Side-chain replacements in a minibinder against a clostridial metal-binding protein-like protein

The starting design is a 68-residue minibinder that sits with its strands against the helices, strands and loops of its target, a metal-binding protein-like protein from Clostridia.

Target: MFKEQLIEAFKEIGFDEYREIKATDIIFSQDVFNQCAKNTCGNFNKNHGCPPRAGSEDERKARVLKYKNAFILSKIASIKSRKEMTDSMELILNINNNLRKTFEDEDVCIMGSGPCSVCKNCMALEDKPCSFPVKTQYSMEGSGIDVVRMSMNQKMTYNAGRGKVGFFTLALYNDEIVRQHQHLV

Starting design: PDLIQIDRNEDGRPVVLEYEFDEDGDLVPVRVEVPDDPSLTLDDVIEEFGDDYEIIEFNGHYFLIRKD

Modelled complex:
Amino acid sequence: MFKEQLIEAFKEIGFDEYREIKATDIIFSQDVFNQCAKNTCGNFNKNHGCPPRAGSEDERKARVLKYKNAFILSKIASIKSRKEMTDSMELILNINNNLRKTFEDEDVCIMGSGPCSVCKNCMALEDKPCSFPVKTQYSMEGSGIDVVRMSMNQKMTYNAGRGKVGFFTLALYNDEIVRQHQHLV
Amino acid sequence: PDLIQIDRNEDGRPVVLEYEFDEDGDLVPVRVEVPDDPSLTLDDVIEEFGDDYEIIEFNGHYFLIRKD
């Protein structure tokens, strides 16, 4: 019932693929944590959603493992030009925020890639606590999640060829807590 | 190459996909390589391209775009 509402939202918002998994299917990798700590993206320690401010590695994993169920979602993205690549990155970030808004009254955690974008200028830049700690956005890579391996295990599209790739999103939830009135069927 | 994409295969090894832009601005694949040395990490492979490329890491993908 609630699962069906999630799937309809995925389709309406514009995700291309979805796969239902259990939290025990989530793959954590020390290599992913280590890669995030190298700061290739430039966001390390610059927002409350990124390490080290997002917590210890164990704390970041625990935040994910609060949930029993998940979906891996994909958006097929174009990398055929710098403009298309940039537009595709912005698109997945926008559709992730639409999904967050759709389920803002539910205990659904949406993880994508990149820094927390709740605030224009994060309080982390001033070494101050987050102004909106309940709304902080955490990334899959900052949480040590090997989404590439997970996508392969679920036979999702990682590299589609012809200048197209899959961009992934993780939706975490618990059936029995989120929508009690939907359990009547 | 104009664009280099570095992804992982099912064995976890880096796969280097080299592209050039054609006259219409579309990517044309020119080479696909899995480095011979199985001990090379993703970082090792990325570092071989040096400072000539801007590195974009996003969602499990690495895109290296020529700076000029």
């Amino acid at each position: 019932m609630f699962k069906e509402q999630l799937i309809e939202a995925f389709k309406e918002i514009g995700f291309d693929e979805y796969r239902e998994i259990k939290a025990t299917d989530i793959i954590f990798s020390q290599d992913v944590f280590n890669q995030c700590a190298k700061n290739t993206c430039g966001n390390f320690n610059k927002n409350h959603g990124c390490p080290p401010r997002a917590g210890s590695e164990d704390e970041r994993k625990a935040r994910v493992l609060k949930y029993k169920n998940a979906f891996i979602l994909s958006k097929i993205a174009s990398i055929k030009s710098r403009k298309e690549m940039t537009d595709s990155m912005e698109l997945i970030l926008n559709i992730n925020n639409n999904l967050r808004k759709t389920f803002e009254d539910e205990d659904v955690c949406i993880m994508g890639s990149g820094p927390c974008s709740v605030c224009k200028n994060c309080m982390a830049l001033e070494d101050k606590p987050c102004s909106f700690p309940v709304k902080t956005q955490y990334s899959m890579e900052g949480s040590g999640i090997d989404v590439v391996r997970m996508s392969m295990n679920q036979k999702m599209t990682y590299n589609a060829g012809r200048g197209k790739v899959g961009f992934f999103t993780l939706a975490l939830y618990n059936d029995e807590i989120v929508r009690q009135h939907q359990h009547l069927v | 190459p104009d664009l280099i994409q570095i992804d992982r295969n099912e064995d976890g090894r880096p796969v280097v996909l080299e592209y050039e832009f054609d006259e219409d601005g579309d990517l044309v694949p020119v080479r696909v390589e899995v480095p011979d040395d199985p001990s090379l990490t993703l970082d090792d492979v990325i570092e071989e391209f040096g400072d000539d490329y801007e590195i974009i890491e996003f969602n499990g993908h690495y895109f290296l775009i020529r700076k000029d």

All structures and binding changes described here come from computational prediction rather than experiment. Residues belong to the binder unless assigned to the target.

At the centre, F58 and F63 cover a hydrophobic patch that includes target M85, M89, I92 and F167. The intervening N59, G60 and H61 hydrogen-bond to target S113, Y158, G166 and F168. On one flank, D7 and R8 meet target D146, Y158 and N159; elsewhere, D43 and E54 form salt bridges with target K38 and R82, respectively. Each variant is made from and compared with the working design, the best so far, and only improvements are carried forward.

1. E10D/N59D weakens predicted binding. The shorter D10 loses a backbone hydrogen bond with target R149, while D59 stays against target F167 and F168 but gives up one hydrogen bond to target S113. The bond from Y62 to target Q35 also disappears. Neither replacement can be blamed individually.

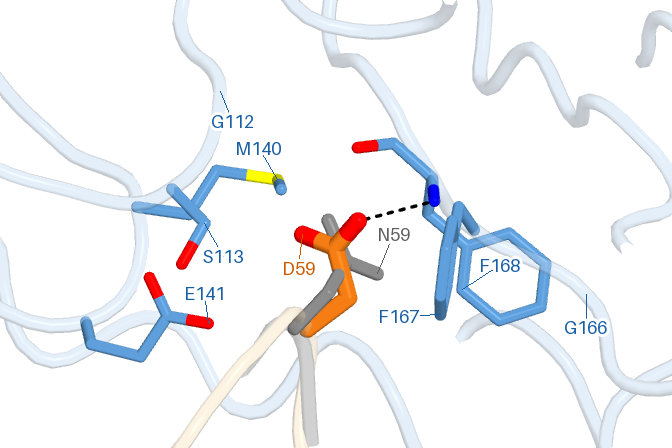
N59D near target S113, F167 and F168, with the old side chain gray, the new one orange and target residues blue. The close-ups each come from a single predicted structure, whose polar contacts are dashed; only those that persist from model to model count as bonds in the text.

2. With D7G/R8F, predicted affinity falls. Glycine removes the hydrogen bonds to target Y158 and N159. Phenylalanine preserves contact with target V148 but cannot reproduce arginine's salt bridge to target D146. New contacts elsewhere, including a bond from Q5 to target N159, apparently fail to compensate.

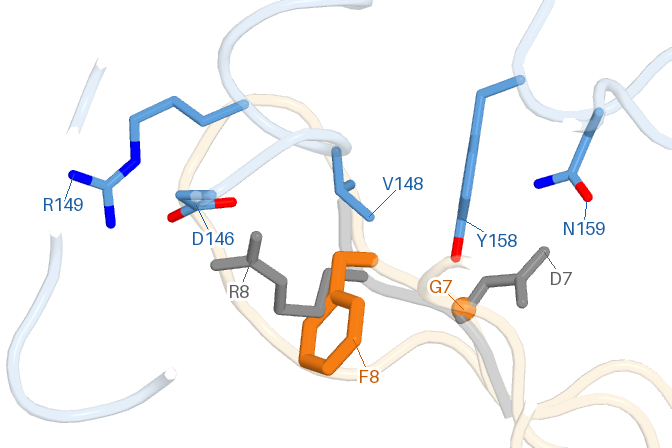
D7G and R8F beside target D146, V148, Y158 and N159.

3. I55V leaves predicted binding about the same. Valine rests against target T40 as isoleucine does, suggesting that the extra carbon contributes little. The working design keeps I55.

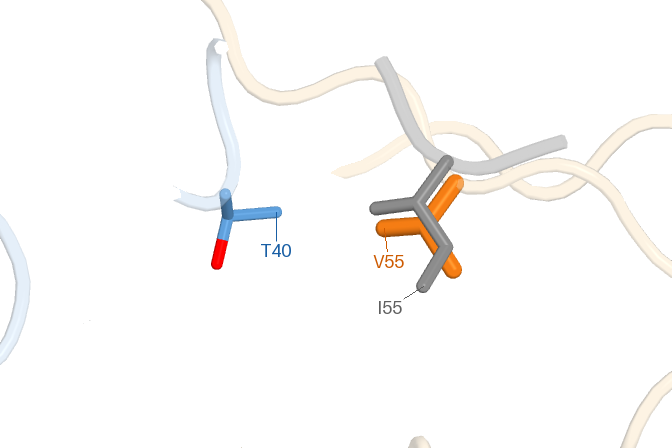
I55V beside target T40.

4. E57P is predicted to bind better and becomes the working design. Glutamate in this fourth-strand position only grazes target Q35 and T40, whereas proline nestles against target loop residues T40 and C41. Its compact, nonpolar ring probably fits this surface better than a flexible acid, and may also steady the backbone before F58.

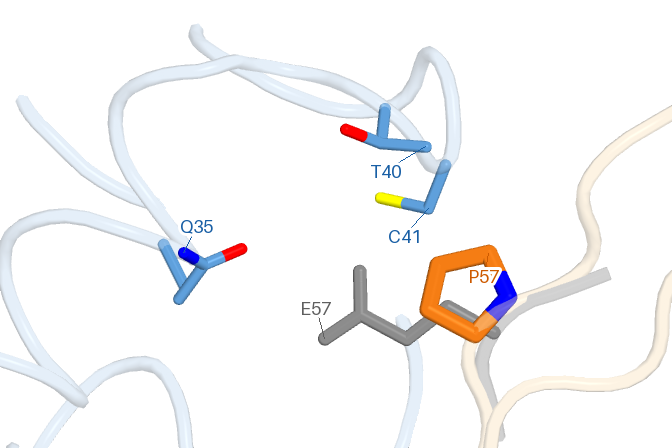
E57P with target Q35, T40 and C41.

5. G25Q/Y62L makes predicted binding much weaker. Position 25 remains marginal to target K80, while leucine loses tyrosine's hydrogen bond to target Q35, and R8 loses its backbone bond with target Y158. These changes hardly explain so large a drop; glycine may permit a backbone shape that glutamine resists.

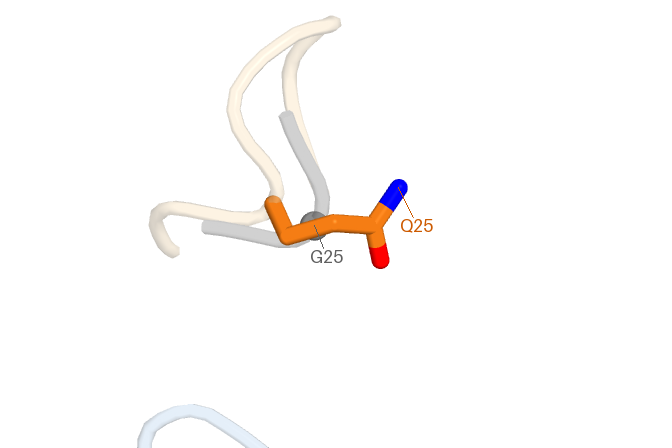
G25Q, with no target residue near enough to draw.

6. Predicted affinity falls sharply with D26W/P57S. Tryptophan lies against target K80 but forfeits aspartate's salt bridge to it. Serine retains contact with target T40 but not C41, and F63 separates from target F167. Losing the charge, the proline ring or both could be responsible.

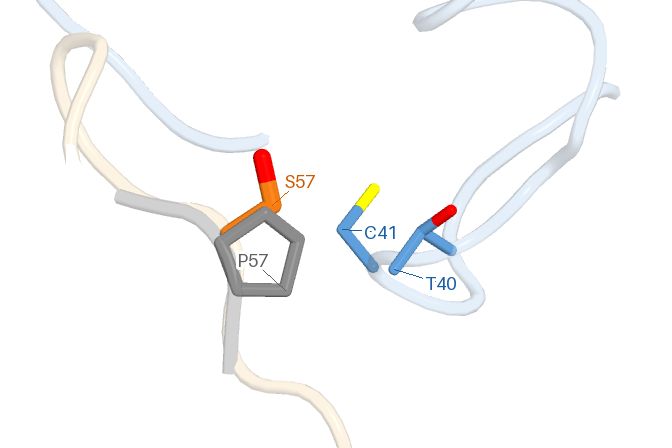
P57S beside target T40 and C41.

7. L3F/F21E strengthens predicted binding, and both replacements join P57 in the working design. F3 offers target M85 a larger hydrophobic partner than leucine. On the second strand, F21 merely brushes target K80, whereas E21 lies along target R82 and forms a salt bridge with it. That pairing is a plausible source of the gain, although the two effects are not separated.

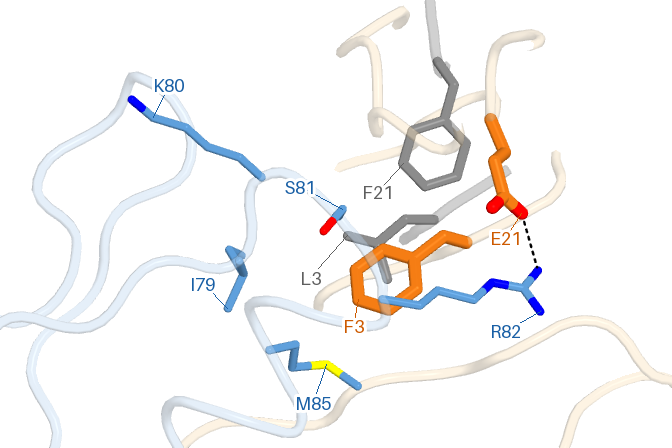
L3F and F21E near target K80, R82 and M85.

8. P57I/N59L is predicted to bind far worse. Isoleucine loses proline's close fit against target T40 and C41. Leucine adds contact with target I92 but cannot make asparagine's side-chain hydrogen bonds, and F63 loses contact with target M89. Added hydrophobic surface seems a poor substitute for the previous fit of this segment.

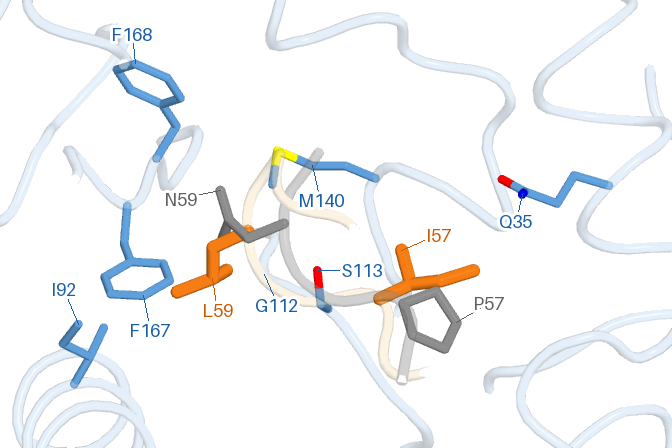
P57I and N59L among target Q35, I92, S113, F167 and F168.

9. P57S/F58I lowers predicted affinity. Serine scarcely reaches target C41, and isoleucine keeps phenylalanine's contacts with target M89 and F167 but not those with target I92 and S113. Neighbouring N59 also loses its bonds to target S113. The new pair probably fills the central site less completely.

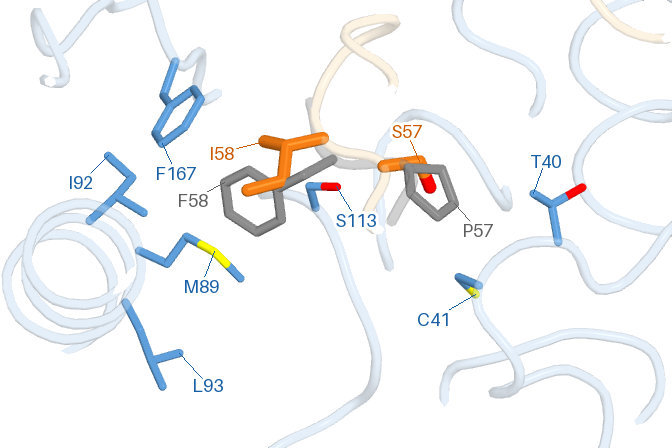
P57S and F58I with target C41, M89, I92, S113 and F167.

10. Predicted binding is essentially unchanged by D26E. In the current working design, D26 only skims target K80 and S81, and the longer acid makes no firmer contact. Aspartate stays.

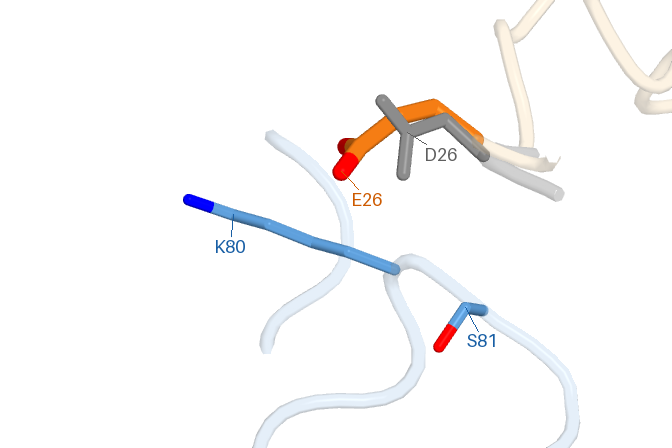
D26E near target K80 and S81.

11. D7G alone gives weaker predicted binding. The hydrogen bonds to target Y158 and N159 vanish, along with most contact with that tyrosine. Q5 again bonds to target N159 without making up the loss. This isolates a contribution from D7 that variant 2 could only suggest.

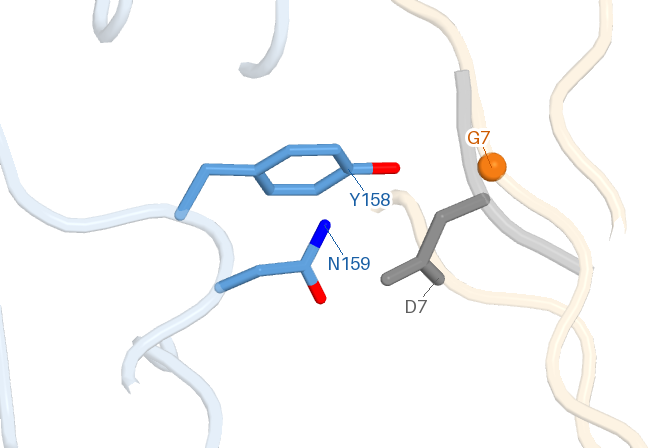
D7G beside target Y158 and N159.

12. With Y62H, predicted affinity holds steady, and the working design keeps tyrosine. Histidine loses the hydrogen bond to target Q35, so that bond appears dispensable. The drop in variant 5 therefore more likely reflects the loss of G25, or of an aromatic ring at position 62.

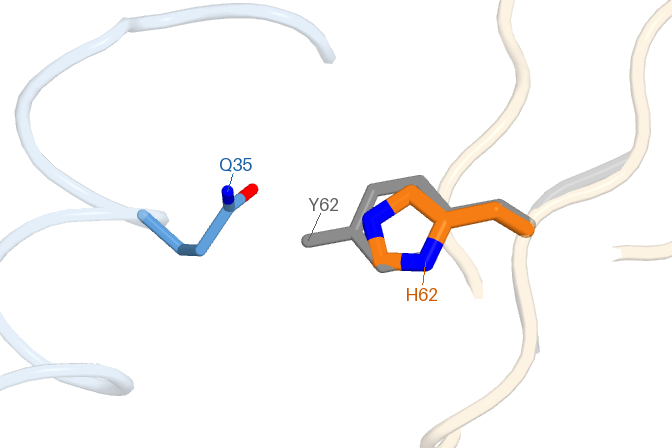
Y62H beside target Q35.

13. E10V/I55N is predicted to bind about as well and is not adopted. Loop position 10 has only glancing contact with target M152 either way, and asparagine maintains the contact with target T40. Both positions seem tolerant of changes in polarity.

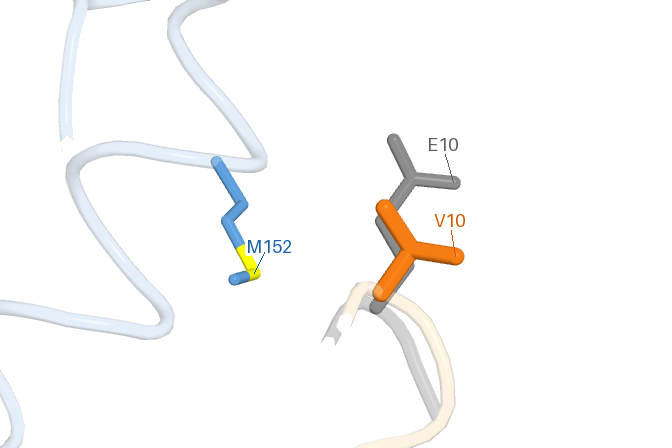
E10V near target M152.

14. N59D alone has little effect on predicted binding, so N59 stays. Aspartate loses the bonds to target S113 and E141, but still lies against target F167 and F168 and bonds to the latter's backbone; I56 gains contact with target M89. The decline in variant 1 may thus stem from E10D, from the combination or from the earlier background.

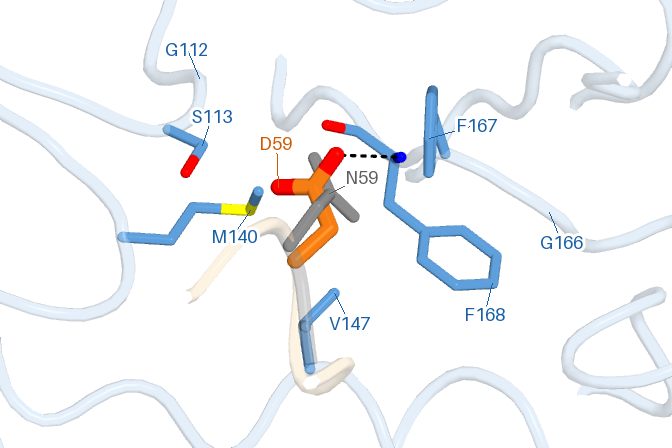
N59D among target S113, M140, F167 and F168.

15. Predicted binding is far weaker with D7Y/G25T. Tyrosine contacts target Y158 but lacks aspartate's hydrogen bonds, and neighbouring R8 loses its contact with target V148 and its backbone bond with target Y158. Threonine, like glycine, hardly meets the target. Both variants that replace G25 fare badly, hinting at a structural role, though neither isolates it.

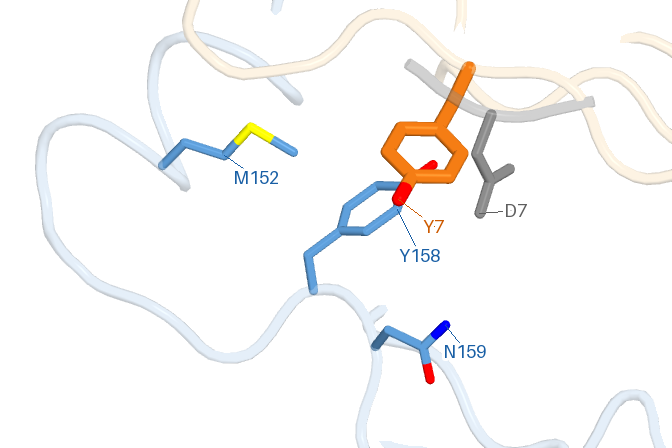
D7Y with target M152, Y158 and N159.

16. I65D leaves predicted affinity roughly level and is not carried forward. Isoleucine on the fifth strand sits at the margin of target R82 and M85, whereas aspartate forms a salt bridge with that arginine. Because E21 already pairs with it, another acid may add little.

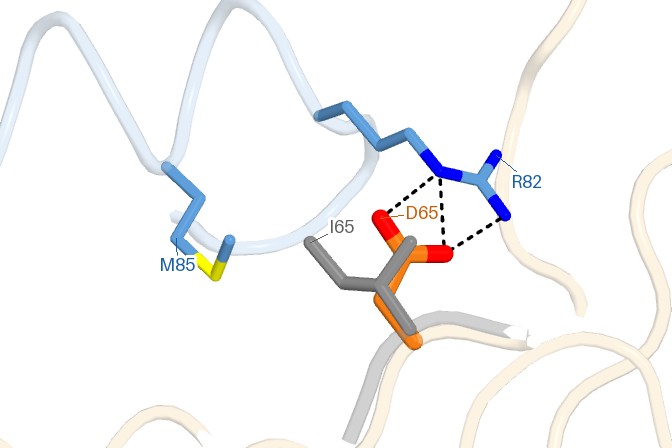
I65D beside target R82 and M85.

17. F3D/D43N is predicted to bind worse. Aspartate abandons the hydrophobic contact with target M85, and in the binder's helix, neutral asparagine reduces the salt bridge with target K38 to a hydrogen bond. The binder shifts, bringing V32 against target I79 and K80 while loosening the hold of D7 and R8. Either replacement might start this movement.

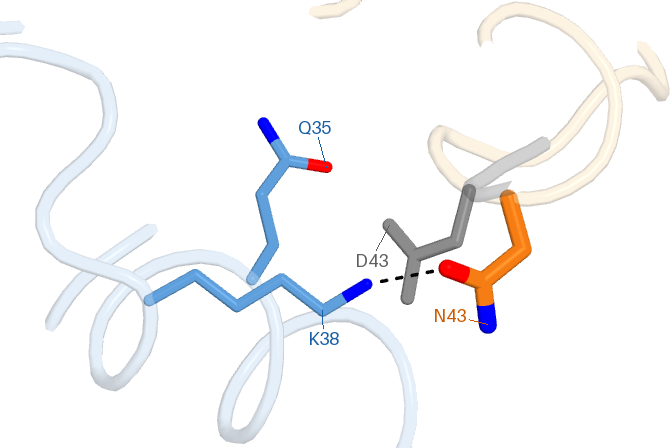
D43N near target Q35 and K38.

18. E21F/N59D reduces predicted affinity. Phenylalanine contacts target S81 instead of pairing with target R82, which E54 takes up. D59 behaves as in variant 14, where it is tolerated, so the loss of E21 is the likelier cause.

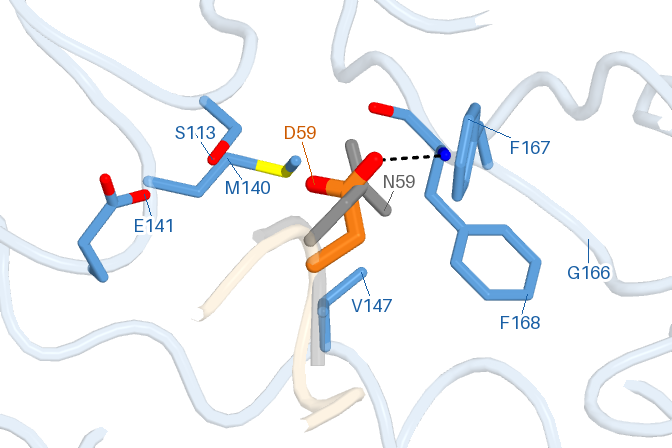
N59D with target S113, E141, F167 and F168.

The best design overall is variant 7, which carries L3F/F21E/E57P relative to the start. Its predicted binding is much stronger than that of the starting design, and its interface is modelled with confidence.

Final design: PDFIQIDRNEDGRPVVLEYEEDEDGDLVPVRVEVPDDPSLTLDDVIEEFGDDYEIIPFNGHYFLIRKD

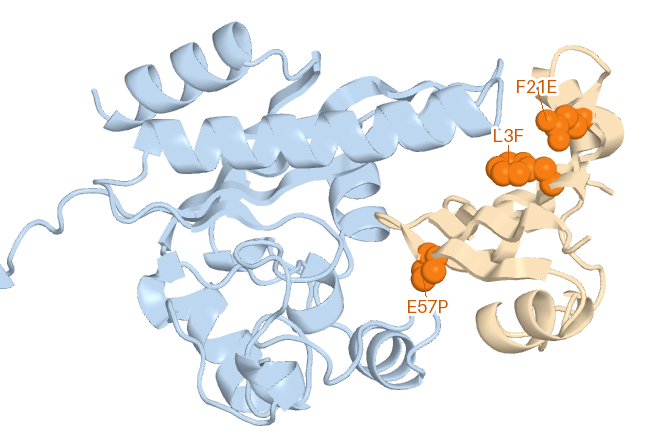
The final complex, with the target pale blue, the binder pale orange and side chains that differ from the start as orange spheres.

Against this target, the predictions favor a closely fitted hydrophobic centre with specific polar contacts around it. Aromatic F58 and F63 cover the patch around target M89 and F167, H61 lies against target Y158 and V165, and a hydrophobic residue at position 3 meets target M85. Proline at 57, against target T40 and C41, is the only replacement that improves predicted binding when made alone. Position 59 suits a small polar side chain, asparagine or aspartate, that can bond to the backbone of target F168.

Around this centre, the predictions favor aspartate at 7 for target Y158 and N159, and glutamate at 21 for target R82. With less certainty, since the evidence comes from paired replacements, they also favor keeping G25 and the salt bridges from R8 to target D146 and from D43 to target K38. They disfavor removing the hydrogen bonds of D7, giving up the rings at 57 and 58, or placing a charge at 3, although only the first is tested alone. The tolerated changes at 10, 26, 55, 62 and 65 bring no predicted gain, even where one adds a salt bridge.